The binder covered a surface where the edge of a target strand lay beside helices, presenting exposed backbone, a hydrophobic patch and an acidic rim. The target was a VapC family toxin of a type II toxin-antitoxin system from an unclassified Mesorhizobium, possibly just one domain of it. Every structure and binding effect described here came from computation rather than experiment.

Target sequence: MGHFEISDLVYIVNACVTGRAAGRLVSMARAVEELRVLTGDFISPDEMVANELSAVALERGCSVLFDEQPGADILRAP

Starting design, an 83-residue minibinder: SSSKEVTVILRVGGRSYTIVVEKEDGKVRVIIYIDDDDPIEIDDPEEVIEELEKIIEEIEPELSEKQRRILRAIIRAVERLVQ

Predicted structure:
């Protein structure tokens, strides 16, 4: 199935939901960070983490939000 | 009562994409809202996938690597749902 316990995935999906008339909306960027903090896993790739969370969110009837400020490539960051 | 509806909202760089997926008895209907444009209604899974790929190509250049990975994971989940 995946690298995370289903109970942890469900807990994070529910914890990151904002109420809406049409359904439950889960911010994926927030959910990814919260799952890493909950499990202590800062090694698994973001894509894998987001994939497992998105699958659970959609399966459970939650809607998914991706609301990001555009990230610049590394230009000459500090 | 046997239908499923999920919404994916993508907001990047002042653009807003809302993807509504309705699935009933294996039949899929997708409605895509881009900002205030007229909605795009698609009931062919191959067309949905093509449209999602166009959206990705449009917004990915503005995103960081981490943001791209999260976006791709979300879109893959939607593609699995429509197939």
């Amino acid at each position: 199935m995946g690298h995370f316990e289903i109970s942890d995935l469900v807990y994070i999906v529910n914890a990151c939901v904002t109420g809406r008339a049409a359904g439950r909306l889960v911010s994926m960027a927030r959910a990814v960070e919260e799952l890493r903090v909950l499990t202590g896993d800062f090694i698994s790739p973001d894509e894998m983490v987001a994939n497992e969370l998105s699958a659970v969110a959609l399966e459970r009837g939650c809607s998914v939000l991706f609301d990001e400020q555009p990230g610049a490539d590394i230009l000459r960051a500090p | 009562s046997s239908s499923k509806e999920v919404t994916v909202i993508l907001r990047v760089g002042g653009r807003s994409y809302t993807i509504v997926v309705e699935k009933e008895d294996g039949k899929v209907r997708v409605i895509i809202y881009i900002d205030d444009d007229d909605p795009i209604e698609i009931d062919d899974p191959e067309e949905v996938i093509e449209e999602l790929e166009k959206i990705i190509e449009e917004i990915e250049p503005e995103l960081s690597e981490k943001q791209r990975r999260i976006l791709r994971a979300i879109i893959r989940a939607v593609e699995r749902l429509v197939q």

The binder's first strand paired with the target's backbone at V64, F66 and E68. Its second helix lay across the target's hydrophobic M28, A29, A50 and F66, and reached the polar D46, E47, N51 and S54. Each step edited the template, meaning the best design so far.

## Step 1: I74E

I74E, in the binder's second helix, made computed binding go down. The isoleucine had packed against the target's M28, V64 and F66, and with glutamate the complex could not be modelled with confidence. Burying a carboxylate among these nonpolar side chains would probably be costly. The template was unchanged.

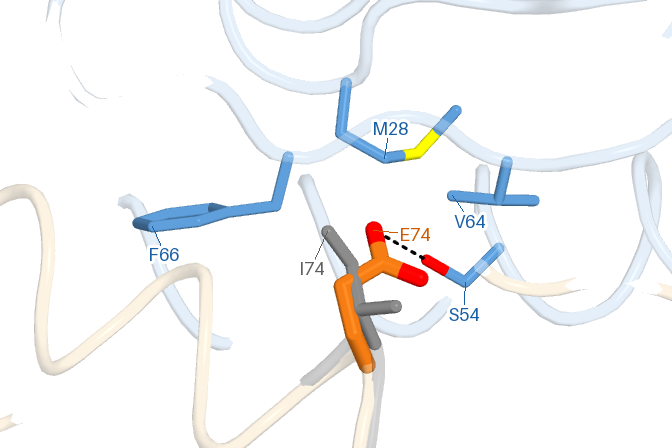
I74E with target M28, S54, V64 and F66, showing the old side chain in gray, the new one in orange and the target in blue. Here and below, any dashes link polar atoms that lie close in one sampled model; the text follows the consensus of the predictions, so the two can differ.

## Step 2: L63M

With L63M, in a binder loop, predicted affinity decreased. Both side chains touched the target's F66, but nearby contacts rearranged. Binder G13 gained a hydrogen bond to target E68, while binder L10 left target F66 and binder E62 lost its backbone bond to target G71. The more flexible methionine may have supported this corner less well, and leucine stayed.

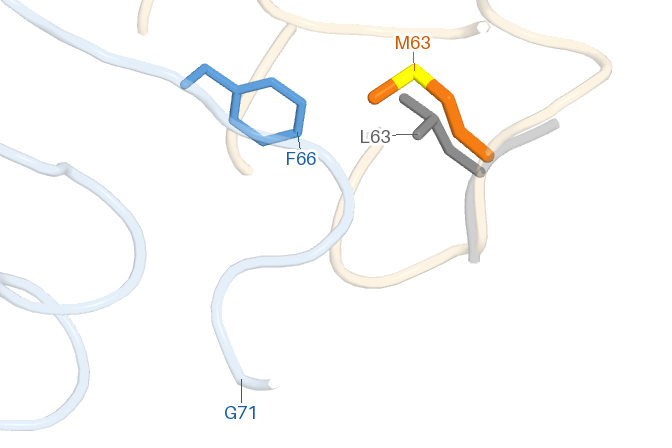
L63M with target F66 and G71.

## Step 3: L71A

L71A, in the second helix, was expected to enhance affinity. Leucine had rested on the target's F66, whereas alanine made no consistent contact. Binder Q67 now packed on that ring, and both Q67 and binder G13 gained hydrogen bonds to target E68, although binder K66 lost its salt bridge to target E33. Removing bulk perhaps let the neighbors settle around the ring. This became the template.

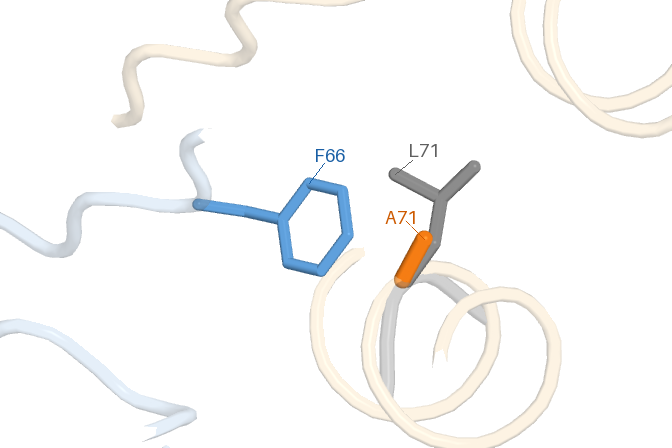
L71A beside target F66.

## Step 4: I9P and A77M

Combining I9P in the first strand with A77M in the second helix made the modelled interaction far weaker. I9 had formed backbone bonds with the target's V64 and F66 and touched its L65, while A77 had sat against target S54. No reliable pose remained. Proline lacks the amide hydrogen needed for strand pairing, making it the likelier cause, though methionine was not tested alone. Both were dropped.

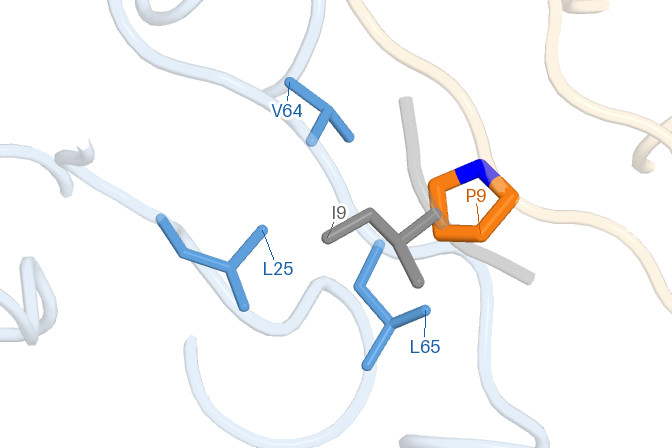
I9P with target L25, V64 and L65.

## Step 5: R11F and A73V

Predicted affinity decreased with R11F in the first strand and A73V in the second helix. R11 had paired with the target's backbone at F66 and E68 and formed a salt bridge with its D67; phenylalanine kept only a bond to E68. Valine retained alanine's packing on target E47, A50 and N51 and added F66, but lost the backbone bond to N51. The binder shifted, disturbing its strand pairing. Either larger nonpolar group might have displaced it, and neither was kept.

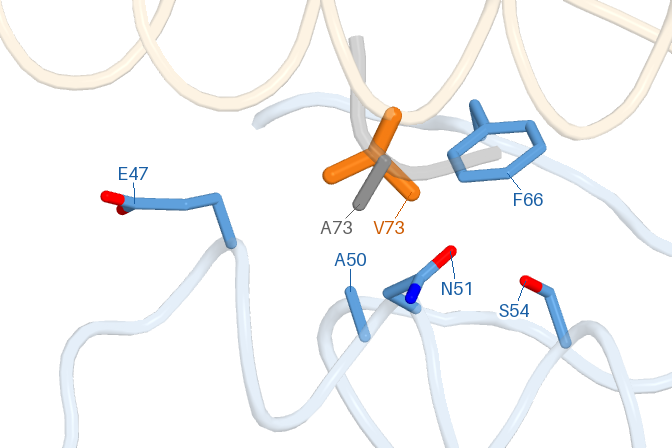
A73V with target E47, A50, N51, S54 and F66.

## Step 6: A73N and A77Q

The helix edits A73N and A77Q were together expected to reduce affinity. Asparagine touched only the target's N51, giving up E47 and A50. Glutamine went beyond alanine's contact with target S54, hydrogen bonding to N51, S54 and A55. Meanwhile, binder I74 lost target M28 and V64, suggesting that the longer side chains held the helix off the hydrophobic patch. The template kept both alanines.

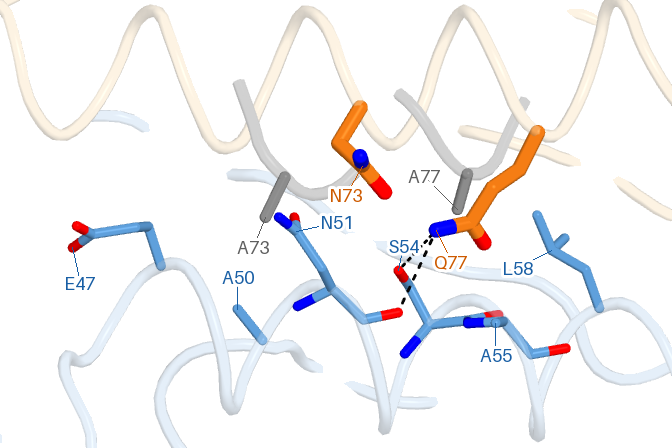
A77Q and A73N with target E47, A50, N51, S54, A55 and L58.

## Step 7: L10I

L10I left computed binding about the same. Either isomer packed from the first strand onto the target's F66, so the position of the branch seemed to matter little. Leucine remained.

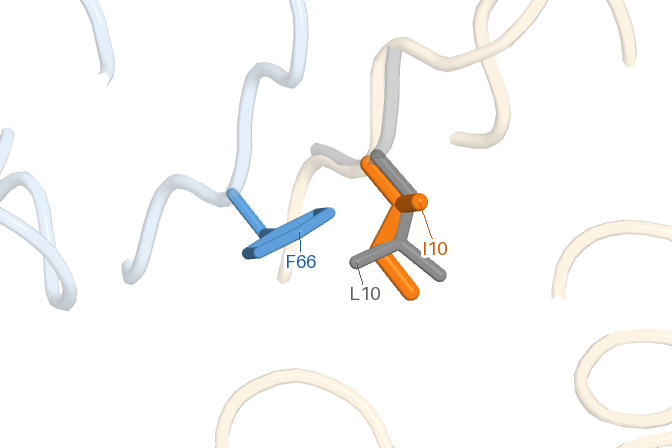
L10I beside target F66.

## Step 8: T7A

The modelled interaction got stronger with T7A, in the first strand. Alanine preserved threonine's backbone pairing with the target's V64 and added a backbone bond to target S63, a bond also seen in the starting design. A smaller side chain may have let the strands sit closer, though this modest change in contacts does not fully explain the gain. The edit was carried forward.

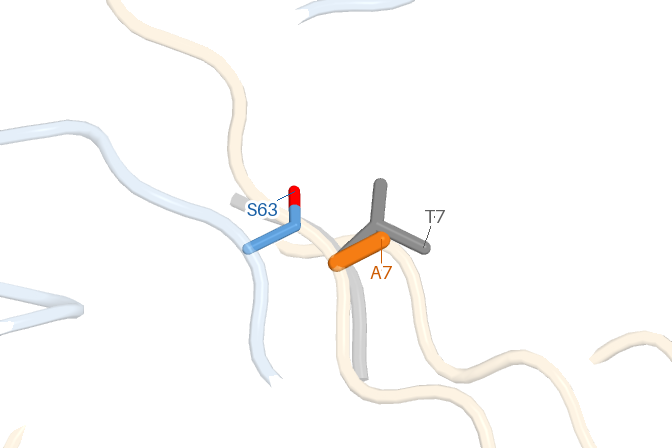
T7A beside target S63.

## Step 9: V6R and R11E

V6R and R11E, both in the first strand, produced no clear change in predicted affinity. Valine had touched the target's L58, G61 and C62; arginine kept only L58, adding a hydrogen bond to its backbone. Glutamate lost the salt bridge to target D67 but preserved the backbone pairing. That bridge looked dispensable, although the edits could have offset each other. Neither was adopted.

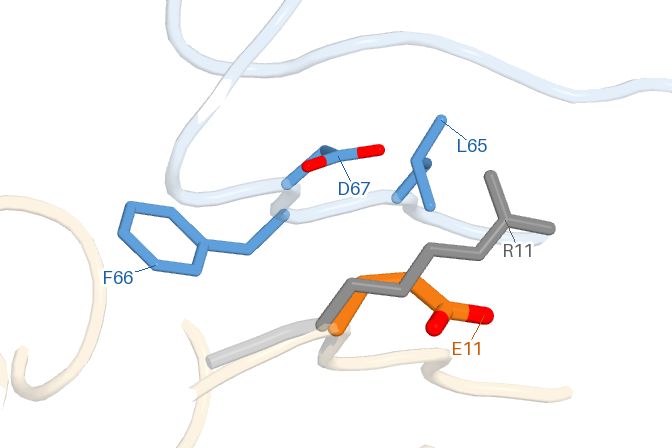
R11E with target L65, F66 and D67.

## Step 10: I74V

Computed binding held roughly level with I74V. The shorter helix side chain still packed on the target's M28 and V64 but no longer reached its F66. Unlike glutamate, valine kept the site nonpolar, which apparently sufficed. The template retained isoleucine.

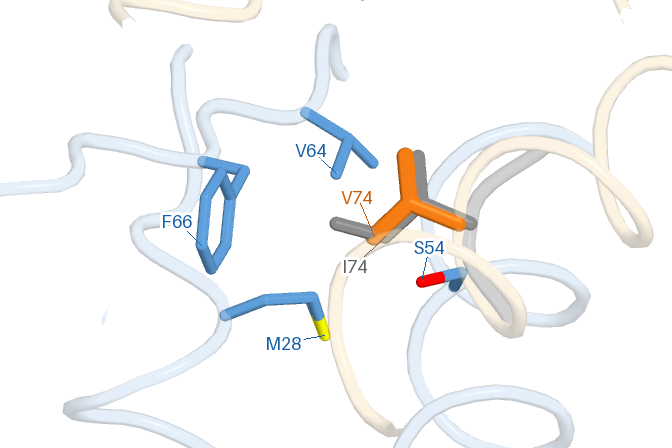
I74V with target M28, S54, V64 and F66.

## Step 11: I70L and A73G

With I70L and A73G in the second helix, computed binding went up. Isoleucine had touched the target's A50 and F66; leucine kept F66 and reached A29 and V32 in place of A50. Glycine gave up alanine's packing but kept the backbone bond to target N51. Binder R72 and A77 gained contacts with target E47 and A55, respectively. The helix may have seated more closely, though neither edit can be credited alone. Both entered the template.

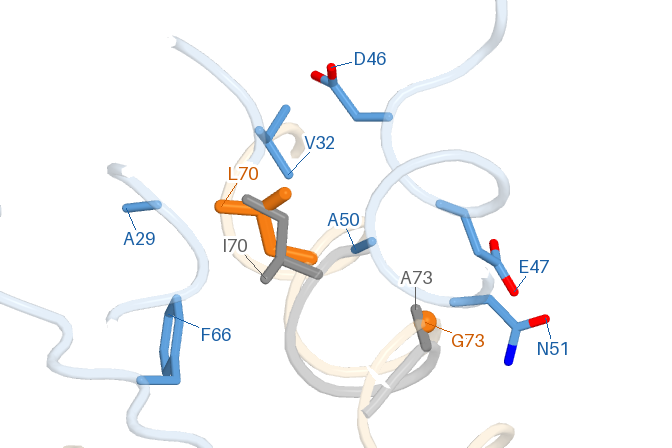
I70L and A73G with target A29, V32, D46, E47, A50, N51 and F66.

## Step 12: I42F

I42F made little difference to predicted affinity. The position lay in the binder's fourth strand, where neither side chain had a lasting contact with the target, so the ring had no evident partner. It was not kept.

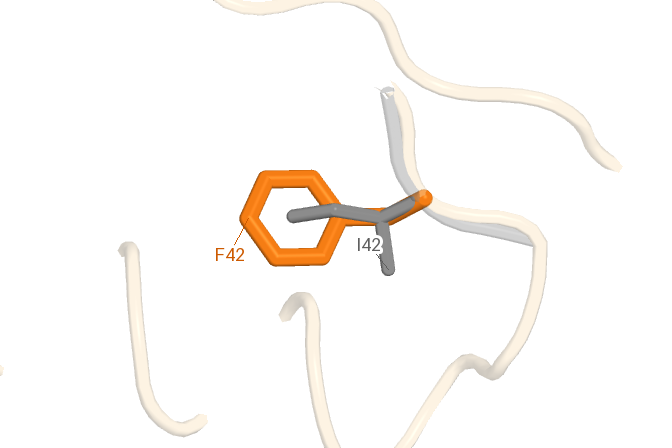
I42F, with no target residue close enough to draw.

## Step 13: L70F

After L70F, the modelled interaction was about as strong as before. The ring kept leucine's contacts with the target's A29, V32 and F66 and added M28, D46 and A50, while binder L63 lost target F66. The patch evidently had room for an aromatic group, but wider contact brought no clear benefit. Leucine stayed.

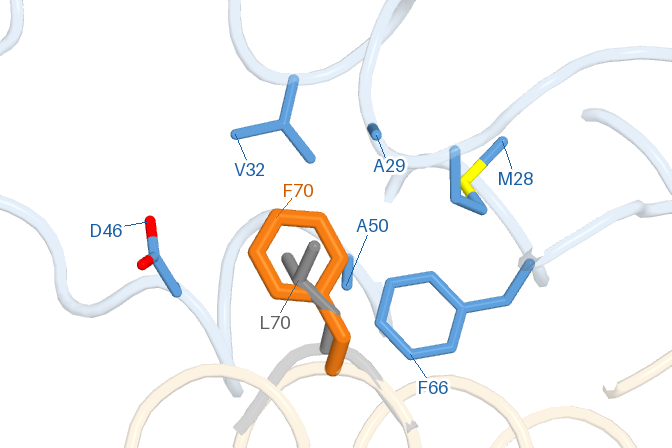
L70F with target M28, A29, V32, D46, A50 and F66.

## Step 14: R76N

R76N was expected to leave affinity essentially unchanged. On the second helix, arginine's salt bridge with the target's E47 became a hydrogen bond from asparagine. A neutral polar partner seemed adequate at this rim, and the template was not altered.

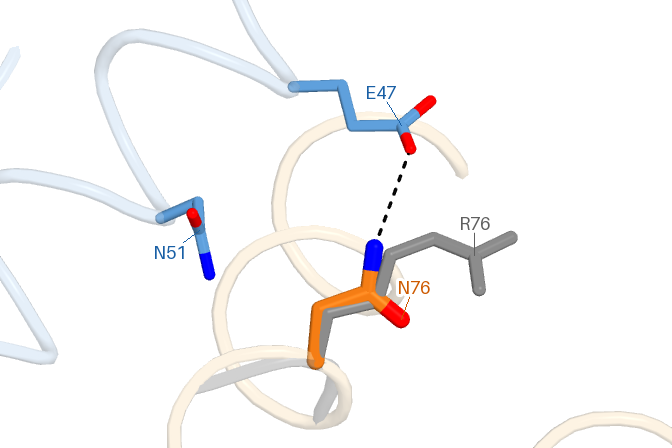
R76N with target E47 and N51.

## Step 15: I74V

I74V, now made on the template carrying L70 and G73, left computed binding near its previous level. Valine again held the target's M28 and V64 and lost its F66. This time binder A71 touched that ring, possibly compensating. Isoleucine was retained.

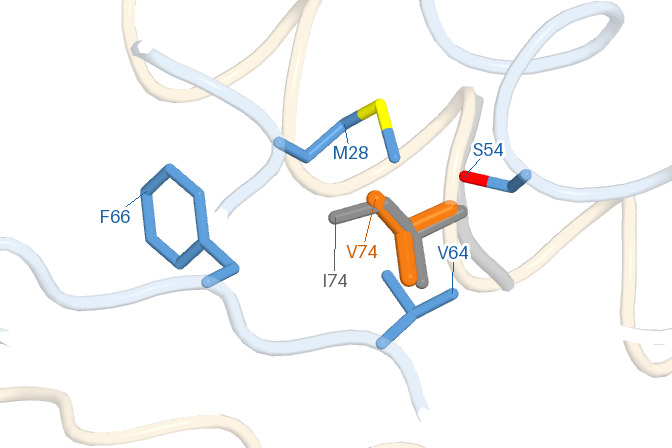
I74V in the updated template, with target M28, S54, V64 and F66.

## Step 16: V8F and G73P

Predicted affinity decreased sharply with V8F in the first strand and G73P in the second helix. Valine had packed on the target's L58, whereas phenylalanine only grazed its F66. Proline touched target E47, A50 and F66 but lost glycine's backbone bond to N51. The binder moved, and its R11 parted from target D67. A helix distorted by proline or an ill-fitting ring could each account for this. Both edits were discarded.

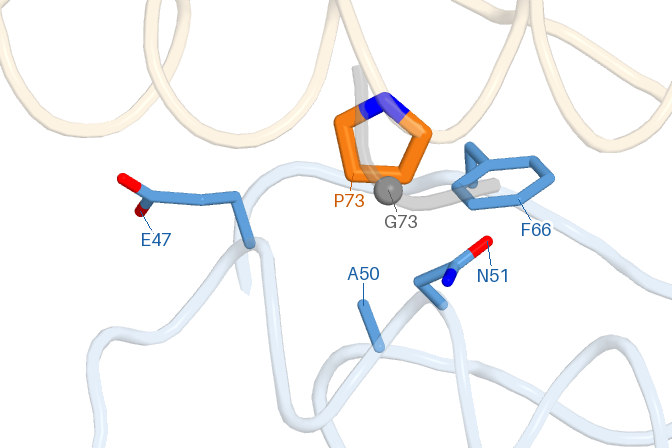
G73P with target E47, A50, N51 and F66.

## Step 17: K66I

K66I had no appreciable effect on computed binding. The binder's lysine, early in the second helix, had formed a salt bridge with target D46, which isoleucine hardly touched. Water probably competed with this peripheral ion pair, limiting its value. Lysine remained.

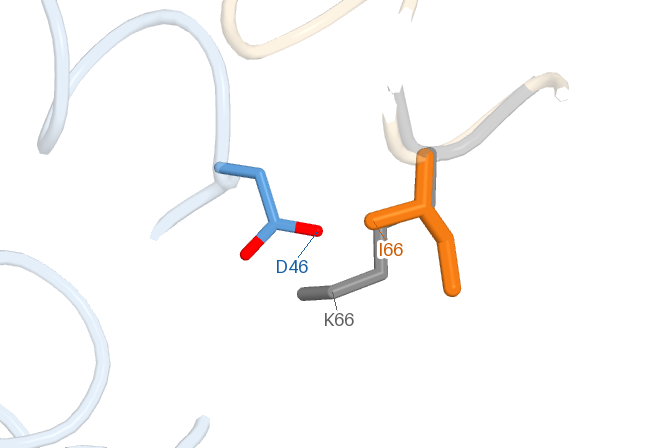
K66I beside target D46.

## Step 18: Q67N

The modelled interaction scarcely changed with Q67N, in the same helix. The shorter amide still packed on the target's F66 but lost the hydrogen bond to the backbone of target E68, which binder L63 now touched. That bond appeared nonessential. The template kept glutamine.

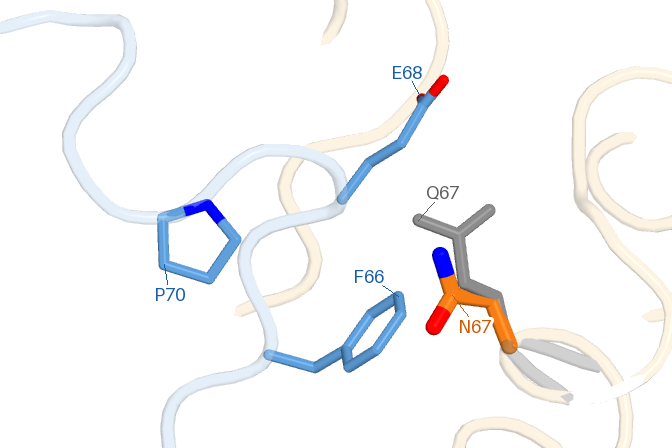
Q67N with target F66, E68 and P70.

## Step 19: R11N

With R11N, predicted affinity stayed about level. Asparagine preserved the first strand's pairing with the target's F66 and E68 and replaced the salt bridge to target D67 with a hydrogen bond. As in step 9, the backbone seemed to matter more than the positive charge. The edit was not adopted.

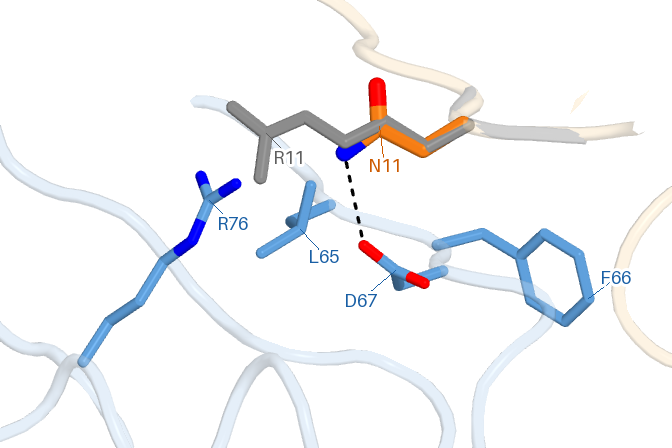
R11N with target L65, F66, D67 and R76.

## The final design

The best design was the template from step 11, carrying T7A, I70L, L71A and A73G. It was far superior to the start by the computed score, and its interface was predicted with confidence.

Final sequence: SSSKEVAVILRVGGRSYTIVVEKEDGKVRVIIYIDDDDPIEIDDPEEVIEELEKIIEEIEPELSEKQRRLARGIIRAVERLVQ

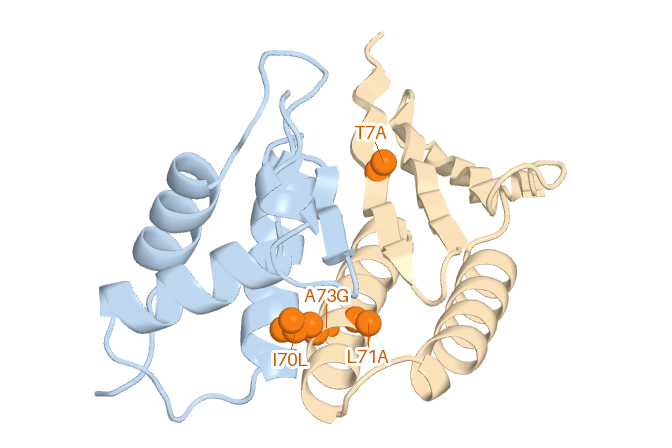
The final complex, with the target in pale blue, the binder in pale orange and side chains differing from the start as orange spheres.

## What this target wanted

The predictions favored an unbroken binder strand, with positions 7, 9 and 11 pairing along the target's backbone from S63 to E68. Alanine was preferred to threonine at 7, while 11 accepted a neutral polar side chain.

They also favored nonpolar packing around the target's M28, V64 and F66. On the binder, this meant isoleucine or valine at 74, leucine or phenylalanine at 70, leucine or isoleucine at 10, and leucine over methionine at 63. Small residues suited the helix face beside them: alanine at 71 and, alongside L70, glycine at 73. Every design with a residue larger than alanine at 73 or 77 had weaker predicted binding, though each carried a second edit.

The salt bridges from binder positions 11, 66 and 76 to the acidic rim each looked dispensable. What the predictions advised against was a buried carboxylate at 74 and, on the evidence of paired edits, proline in the pairing strand or the contacting helix.